Interviewer: How does a small helical binder cover a site where greasy helix side chains lie beside loops bearing histidine, lysine and exposed backbone? That is the problem posed by this transcriptional regulator from Reinekea.

The target sequence: MTNIIERIQETYAALNKDTVESDLLANLYADNVVFIDPLHRIETLPNLQVYFKNMYQNVSHINFNFTHTLGDDQSAFLAWDMTFVHPKLNGGNAIVVPGTSRVQFANGKITHHQDYFDSTAMLFGHIPLLKQIINLIKNRLN

The starting minibinder, 67 residues long: SLELYYEAKGTLKELRAARKAARAAGDKKALKNLRDETEFVHEFMEQEYPDEYAEDAANGVFPGDNQ

Predicted structure:
């Protein structure tokens, strides 16, 4: 018996730039979903599909490792580590962002989804401090 | 809120210093990576905070960031 928590994990394991426009999101999210992360509030499934399409097209790789889950037939909390690669960030090396999701369900679909993670760490936290950059470059002059 | 915008501006300041150091050392790989990061931060700021970004650009807040 596949519960909705397992369906979330399976859906996100299957999502990539080739599958993001498939039925994966429509099978998981309600038409009237409210999706919130530290950057945006997205209302409705069509708008969520556009948001995910844009996000998955901007990264060369993304995956979620779900570390802890807790919930019932009405709601869940999921803890995860997101690993992604953006060609312009971190020299093209992987970035790991820990986070959590709070979700609510109705009729077997997500009606509310809120992600919590450190957006500053995700976007800028891999950039070394000035002194560290200068020291690394000075060491190469030796 | 504008907290993330101000974090992005602080990041650009660090990137300017890092690009200057990389250029002085002739470190072409570091300079390329730092230019890529600079471009990403500018694109993020313009996309997410278009009014604030346009005002700062018009006031000359981002000197030499296209280098």
């Amino acid at each position: 018996m596949t519960n909705i928590i397992e369906r979330i994990q399976e859906t996100y394991a299957a999502l990539n730039k080739d599958t993001v426009e498939s039925d994966l999101l429509a099978n998981l999210y309600a038409d009237n979903v409210v999706f919130i992360d530290p950057l945006h509030r997205i209302e409705t499934l069509p708008n969520l599909q556009v948001y995910f399409k844009n996000m998955y097209q901007n990264v060369s790789h993304i995956n979620f490792n779900f570390t802890h889950t807790l919930g019932d037939d009405q709601s869940a909390f999921l803890a995860w580590d997101m690993t992604f690669v953006h060609p312009k960030l971190n020299g093209g090396n992987a970035i790991v962002v820990p986070g959590t999701s709070r979700v609510q369900f109705a009729n077997g679909k997500i009606t509310h989804h809120q992600d919590y993670f450190d957006s500053t760490a995700m976007l800028f936290g891999h950039i070394p401090l000035l002194k560290q950059i200068i020291n690394l470059i000075k060491n190469r002059l030796n | 809120s504008l907290e993330l915008y101000y974090e992005a501006k602080g990041t650009l300041k660090e990137l300017r210093a890092a690009r200057k150091a990389a250029r002085a050392a002739g470190d072409k790989k570091a300079l390329k990576n730092l230019r890529d990061e600079t471009e990403f931060v500018h694109e993020f700021m313009e996309q997410e905070y278009p009014d604030e970004y346009a005002e700062d650009a018009a006031n000359g807040v981002f000197p030499g960031d296209n280098q």

Designer: It has to bury the nonpolar surface while giving the polar groups partners. Every structure and outcome here comes from computation, not from measurement. Each variant is compared with the parent sequence, meaning the best design so far.

Interviewer: Take the binder's glutamate 37 to serine and phenylalanine 40 to asparagine. Glu37 touches target Leu89 and Ile127 and hydrogen-bonds to His126 and the Asn90 backbone; Phe40 rests against target His86, Leu89 and Leu123. Does binding go down?

Designer: Yes, predicted binding falls sharply, and no reliable complex emerges. The shorter side chains probably give up both hydrogen bonding and burial, though their effects can't be separated.

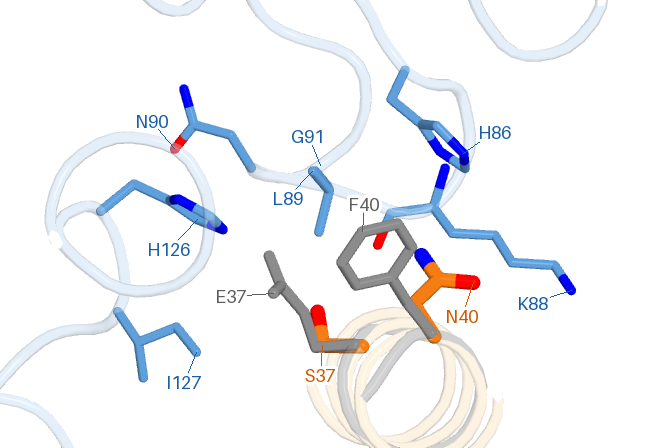
Glutamate 37 to serine and phenylalanine 40 to asparagine, overlaid on the parent's pose, with old side chains gray, new ones orange, and target residues including His86, Leu89 and His126 blue. The close-ups each come from a single predicted structure, whose polar contacts are dashed; the discussion ignores those that don't recur across predictions.

Interviewer: Val41, on the binder's second helix, touches target Phe124. Does valine 41 to methionine strengthen or weaken the complex?

Designer: It strengthens the modelled complex and joins the parent sequence. Met41 still meets target Phe124, while binder Phe44 leaves that ring and Glu48 settles against target His40. A longer, flexible side chain may fit the ring better.

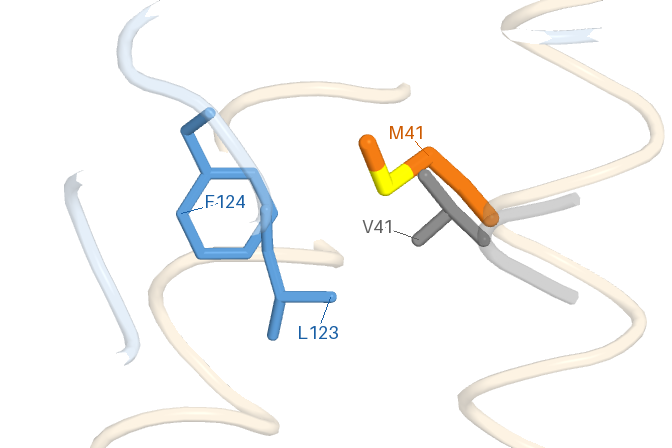
Valine 41 to methionine, beside target Leu123 and Phe124.

Interviewer: Binder Glu7 touches target Thr120 and Phe124, and Glu37 bonds to the target's loops. Does glutamate 7 to aspartate with glutamate 37 to proline improve complementarity?

Designer: No, predicted binding is far worse, with no dependable placement. Proline can't make glutamate's hydrogen bonds and may distort the helix, but Asp7 could contribute too.

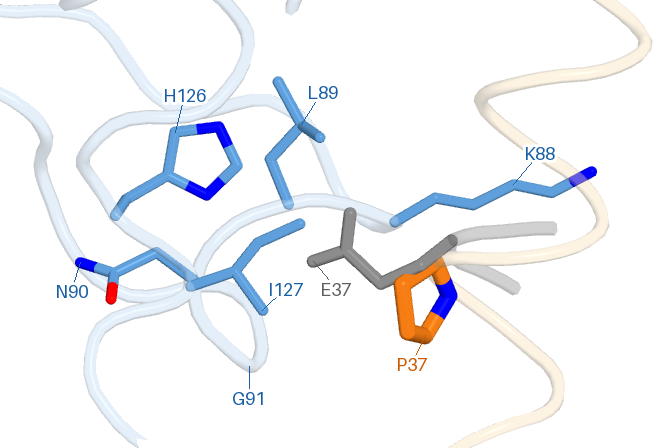
Glutamate 37 to proline, near target Leu89, Asn90 and His126.

Interviewer: On the first helix, Glu14 touches target Leu130 and Ala17 grazes target Ile134. With glutamate 14 to lysine and alanine 17 to isoleucine, would the binder hold more firmly?

Designer: Yes, more firmly in the prediction, and both are kept. Neither new residue makes a steady target contact here, and binder Ala21 loses target Ile137, so the contacts don't explain the gain.

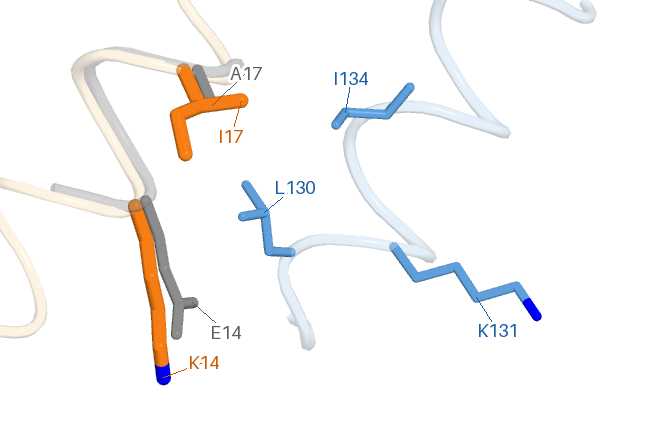
Glutamate 14 to lysine and alanine 17 to isoleucine, with target Leu130, Lys131 and Ile134.

Interviewer: Binder Glu7 now leans on target Phe124. Is the effect of glutamate 7 to aspartate alone positive, negative or null?

Designer: Negative for predicted affinity. Asp7 keeps that contact and even hydrogen-bonds to target Thr120. Since the charge is unchanged, glutamate's extra length probably matters.

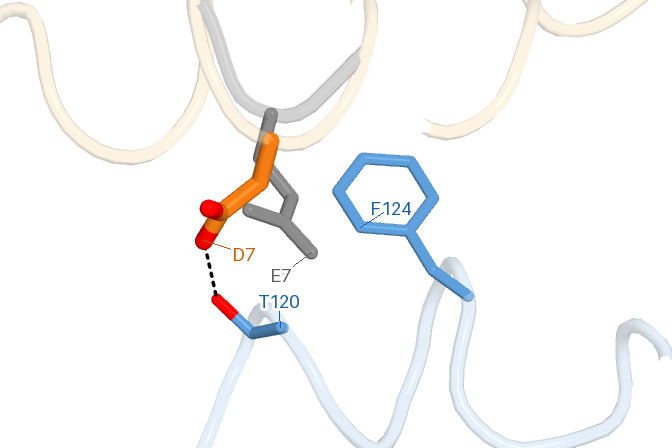
Glutamate 7 to aspartate, beside target Thr120 and Phe124.

Interviewer: Binder Met41 lies against target Phe124. After methionine 41 to valine, does binding drop?

Designer: Yes, computed binding drops. Val41 still touches target Phe124, and binder Leu4 and Phe44 pick up that ring too, yet this doesn't compensate. Methionine's reach seems to suit the spot in both backgrounds.

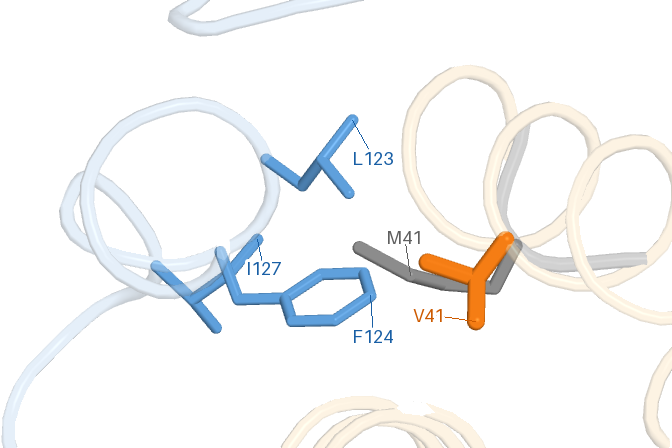
Methionine 41 to valine, with target Leu123, Phe124 and Ile127.

Interviewer: On the second helix, Ala30 has no stable target partner and Asp36 touches target Lys88. Does alanine 30 to tryptophan with aspartate 36 to leucine strengthen or weaken the complex?

Designer: It strengthens the predicted complex, and both enter the parent sequence. Trp30 only brushes target Leu136 and Arg140. Leu36 lies against target Lys88, now joined by binder Phe40, and Ala21 regains target Ile137. Leucine may suit lysine's hydrocarbon stem, but neither mutation can take sole credit.

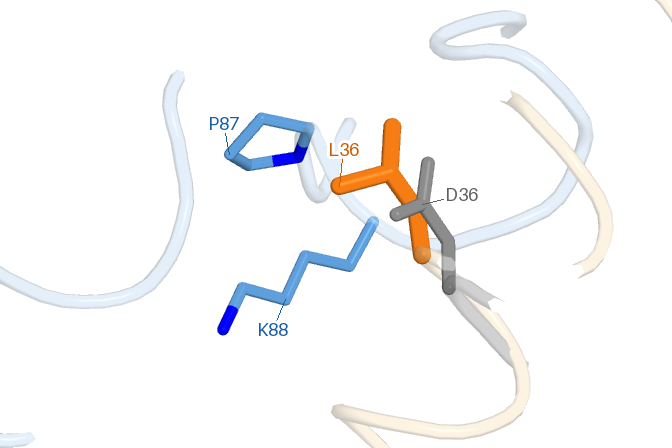
Aspartate 36 to leucine, beside target Pro87 and Lys88.

Interviewer: Binder Trp30 makes those glancing contacts, and Glu43 forms a salt bridge with target Lys88. Does tryptophan 30 to alanine with glutamate 43 to serine improve the fit?

Designer: No, modelled binding worsens greatly. Neither replacement engages the target steadily, and binder Lys14 loses the contact it has by now with target Ile133. The missing salt bridge, the missing ring or both could be responsible.

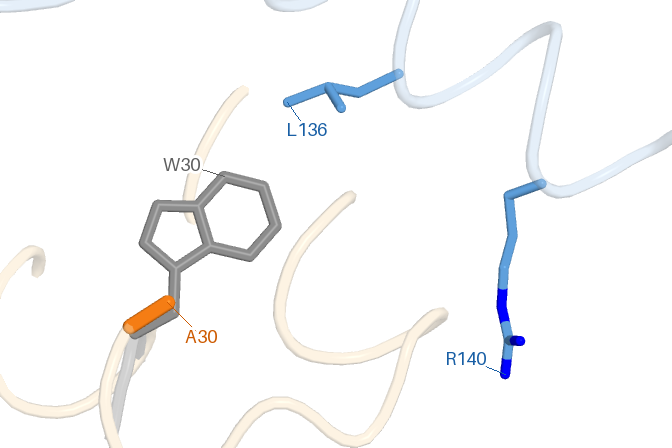
Tryptophan 30 to alanine, near target Leu136 and Arg140.

Interviewer: Thr11, on the first helix, touches target Ile127, and Leu36 flanks target Lys88. Would threonine 11 to leucine with leucine 36 to aspartate give a firmer hold?

Designer: No, the expected hold is much weaker. Leu11 reaches target Phe124 as well as Ile127, and Asp36 stays against Lys88. However, binder Phe40 loses that lysine and Leu4 loses target Leu123, suggesting that the pair disturbs nearby packing.

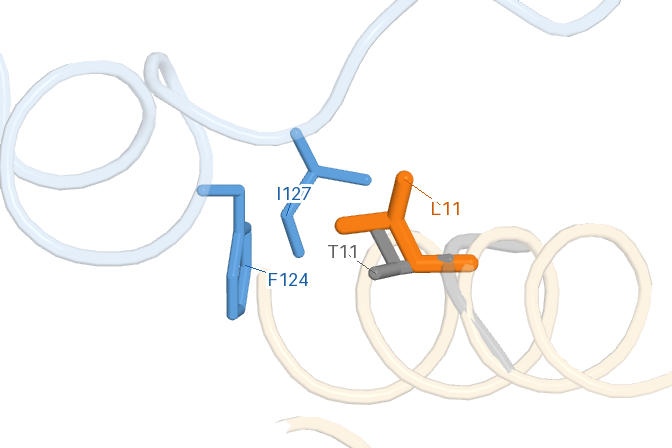
Threonine 11 to leucine, with target Phe124 and Ile127.

Interviewer: Asn33, on the second helix, only skims target Gly91. Is asparagine 33 to alanine positive, negative or null for affinity?

Designer: Strongly negative in the prediction, which can no longer place the binder with confidence. So faint a contact doesn't explain so large a loss.

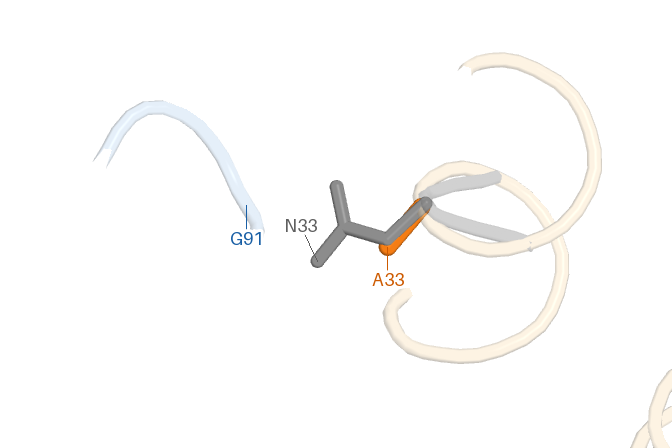
Asparagine 33 to alanine, overlaid on the parent's pose near target Gly91.

Interviewer: Binder Leu36 contacts target Lys88, and Phe44 contacts target Leu123. After leucine 36 to methionine and phenylalanine 44 to tyrosine, does binding go down?

Designer: Yes, predicted binding goes down steeply. Both replacements keep their partners, but binder Leu4 and Lys14 lose target Leu123 and Ile133, respectively. The added hydroxyl or the longer methionine might shift the first helix.

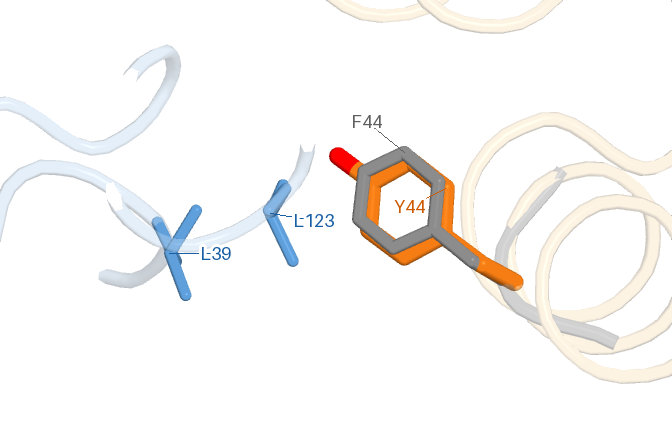
Phenylalanine 44 to tyrosine, beside target Leu39 and Leu123.

Interviewer: Return to binder Thr11, by target Ile127, and Leu36, by target Lys88. Does threonine 11 to methionine with leucine 36 to aspartate strengthen or weaken the complex?

Designer: It weakens the computed complex. Met11 touches target Phe124 and Ile127, and Asp36 still meets Lys88. The loss is smaller than with Leu11 alongside the same Asp36, so flexible methionine may be easier to accommodate. Neither is tested against threonine on its own.

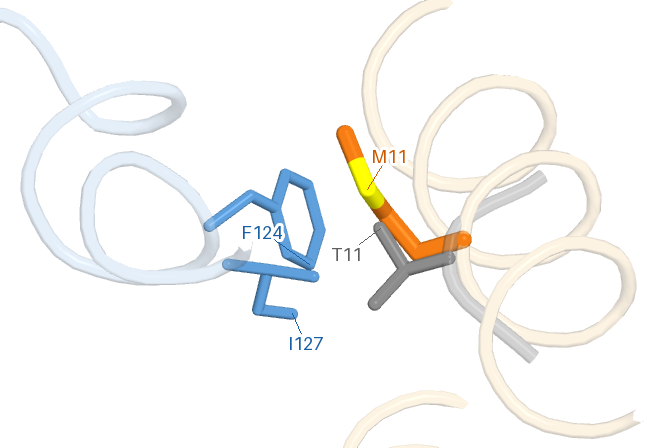
Threonine 11 to methionine, with target Phe124 and Ile127.

Interviewer: Given binder Asn33's light touch on target Gly91, does asparagine 33 to tyrosine improve complementarity?

Designer: No, predicted binding is far worse, and the docking becomes uncertain. With both a smaller and a larger residue faring badly, asparagine's particular shape or polarity may matter beside this loop.

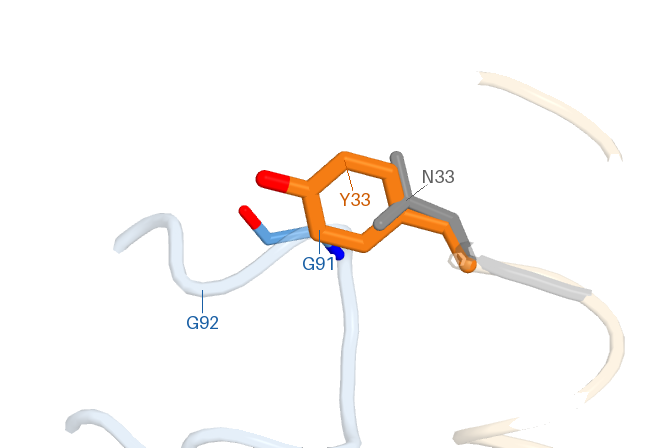
Asparagine 33 to tyrosine, overlaid on the parent's pose near target Gly91 and Gly92.

Interviewer: Binder Glu37 hydrogen-bonds to target His126 and the backbone of Lys88 and Asn90, while Glu39 pairs with target Lys88's charge. With glutamate 37 to glutamine and glutamate 39 to isoleucine, would the grip be firmer?

Designer: No, it is predicted to be far looser, with no trustworthy arrangement. Both mutations remove negative charge near that lysine, a plausible cause that can't be pinned on either one.

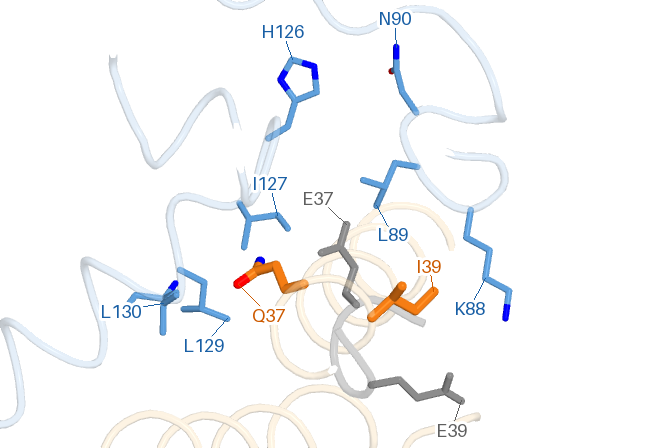
Glutamate 37 to glutamine and glutamate 39 to isoleucine, overlaid on the parent's pose near target Lys88, Asn90 and His126.

Interviewer: Binder Ala21 touches target Ile137, and Phe44 touches target Leu123. Is alanine 21 to tryptophan with phenylalanine 44 to tryptophan positive, negative or null?

Designer: Strongly negative for computed affinity, and no convincing complex forms. One or both bulky rings may lack room.

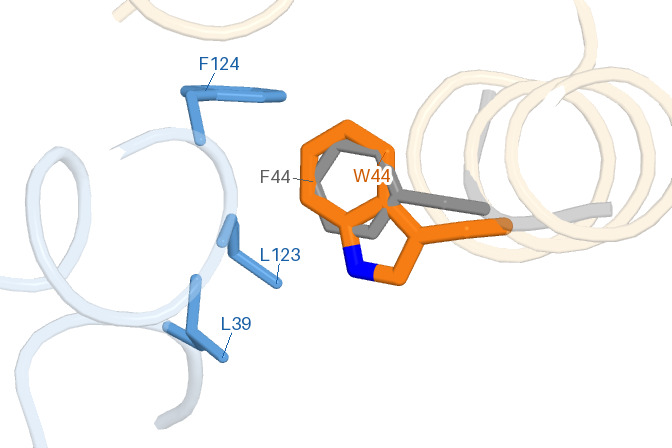
Phenylalanine 44 to tryptophan, overlaid on the parent's pose with target Leu39, Leu123 and Phe124.

Interviewer: Leu4, early in the first helix, nestles against target Ser119, Thr120 and Leu123. After leucine 4 to arginine, does binding fall?

Designer: Yes, predicted binding falls a long way, leaving the binder's position unresolved. A long, charged side chain probably suits this partly greasy patch poorly.

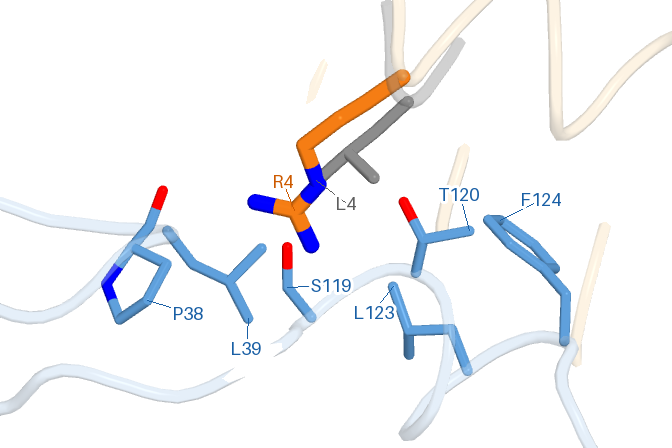
Leucine 4 to arginine, overlaid on the parent's pose near target Ser119, Thr120 and Leu123.

Interviewer: Which design comes out best overall?

Designer: The one carrying Lys14, Ile17, Trp30, Leu36 and Met41. It is predicted to bind far better than the start, with a confidently modelled interface.

Its sequence: SLELYYEAKGTLKKLRIARKAARAAGDKKWLKNLRLETEFMHEFMEQEYPDEYAEDAANGVFPGDNQ

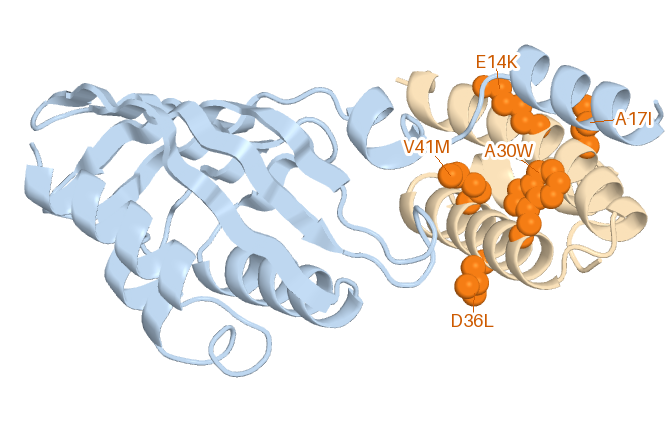
The final complex, with the target pale blue, the binder pale orange, and side chains that differ from the start as orange spheres.

Interviewer: What does this target want from a binder?

Designer: The predictions favor nonpolar cover for target Leu123 and Phe124, supplied by binder Leu4, Ala8, Phe40, Met41 and Phe44. Reach seems to count around Phe124, where methionine beats valine at binder position 41 and glutamate beats aspartate at 7.

At the target's loops, they favor mixed chemistry. Binder Leu36 and Phe40 flank target Lys88, Glu39 and Glu43 pair with its charge, and Glu37 hydrogen-bonds to target His126 and the loop backbone. Much of that evidence comes from paired mutations, as does the case for Lys14, Ile17 and Trp30.

They also favor keeping binder Asn33, despite its faint contact, and avoiding arginine at 4. Less certainly, they argue against removing the acids at 37, 39 and 43 or adding bulk at 11, 21 and 44. Extra contacts alone don't guarantee better predicted binding.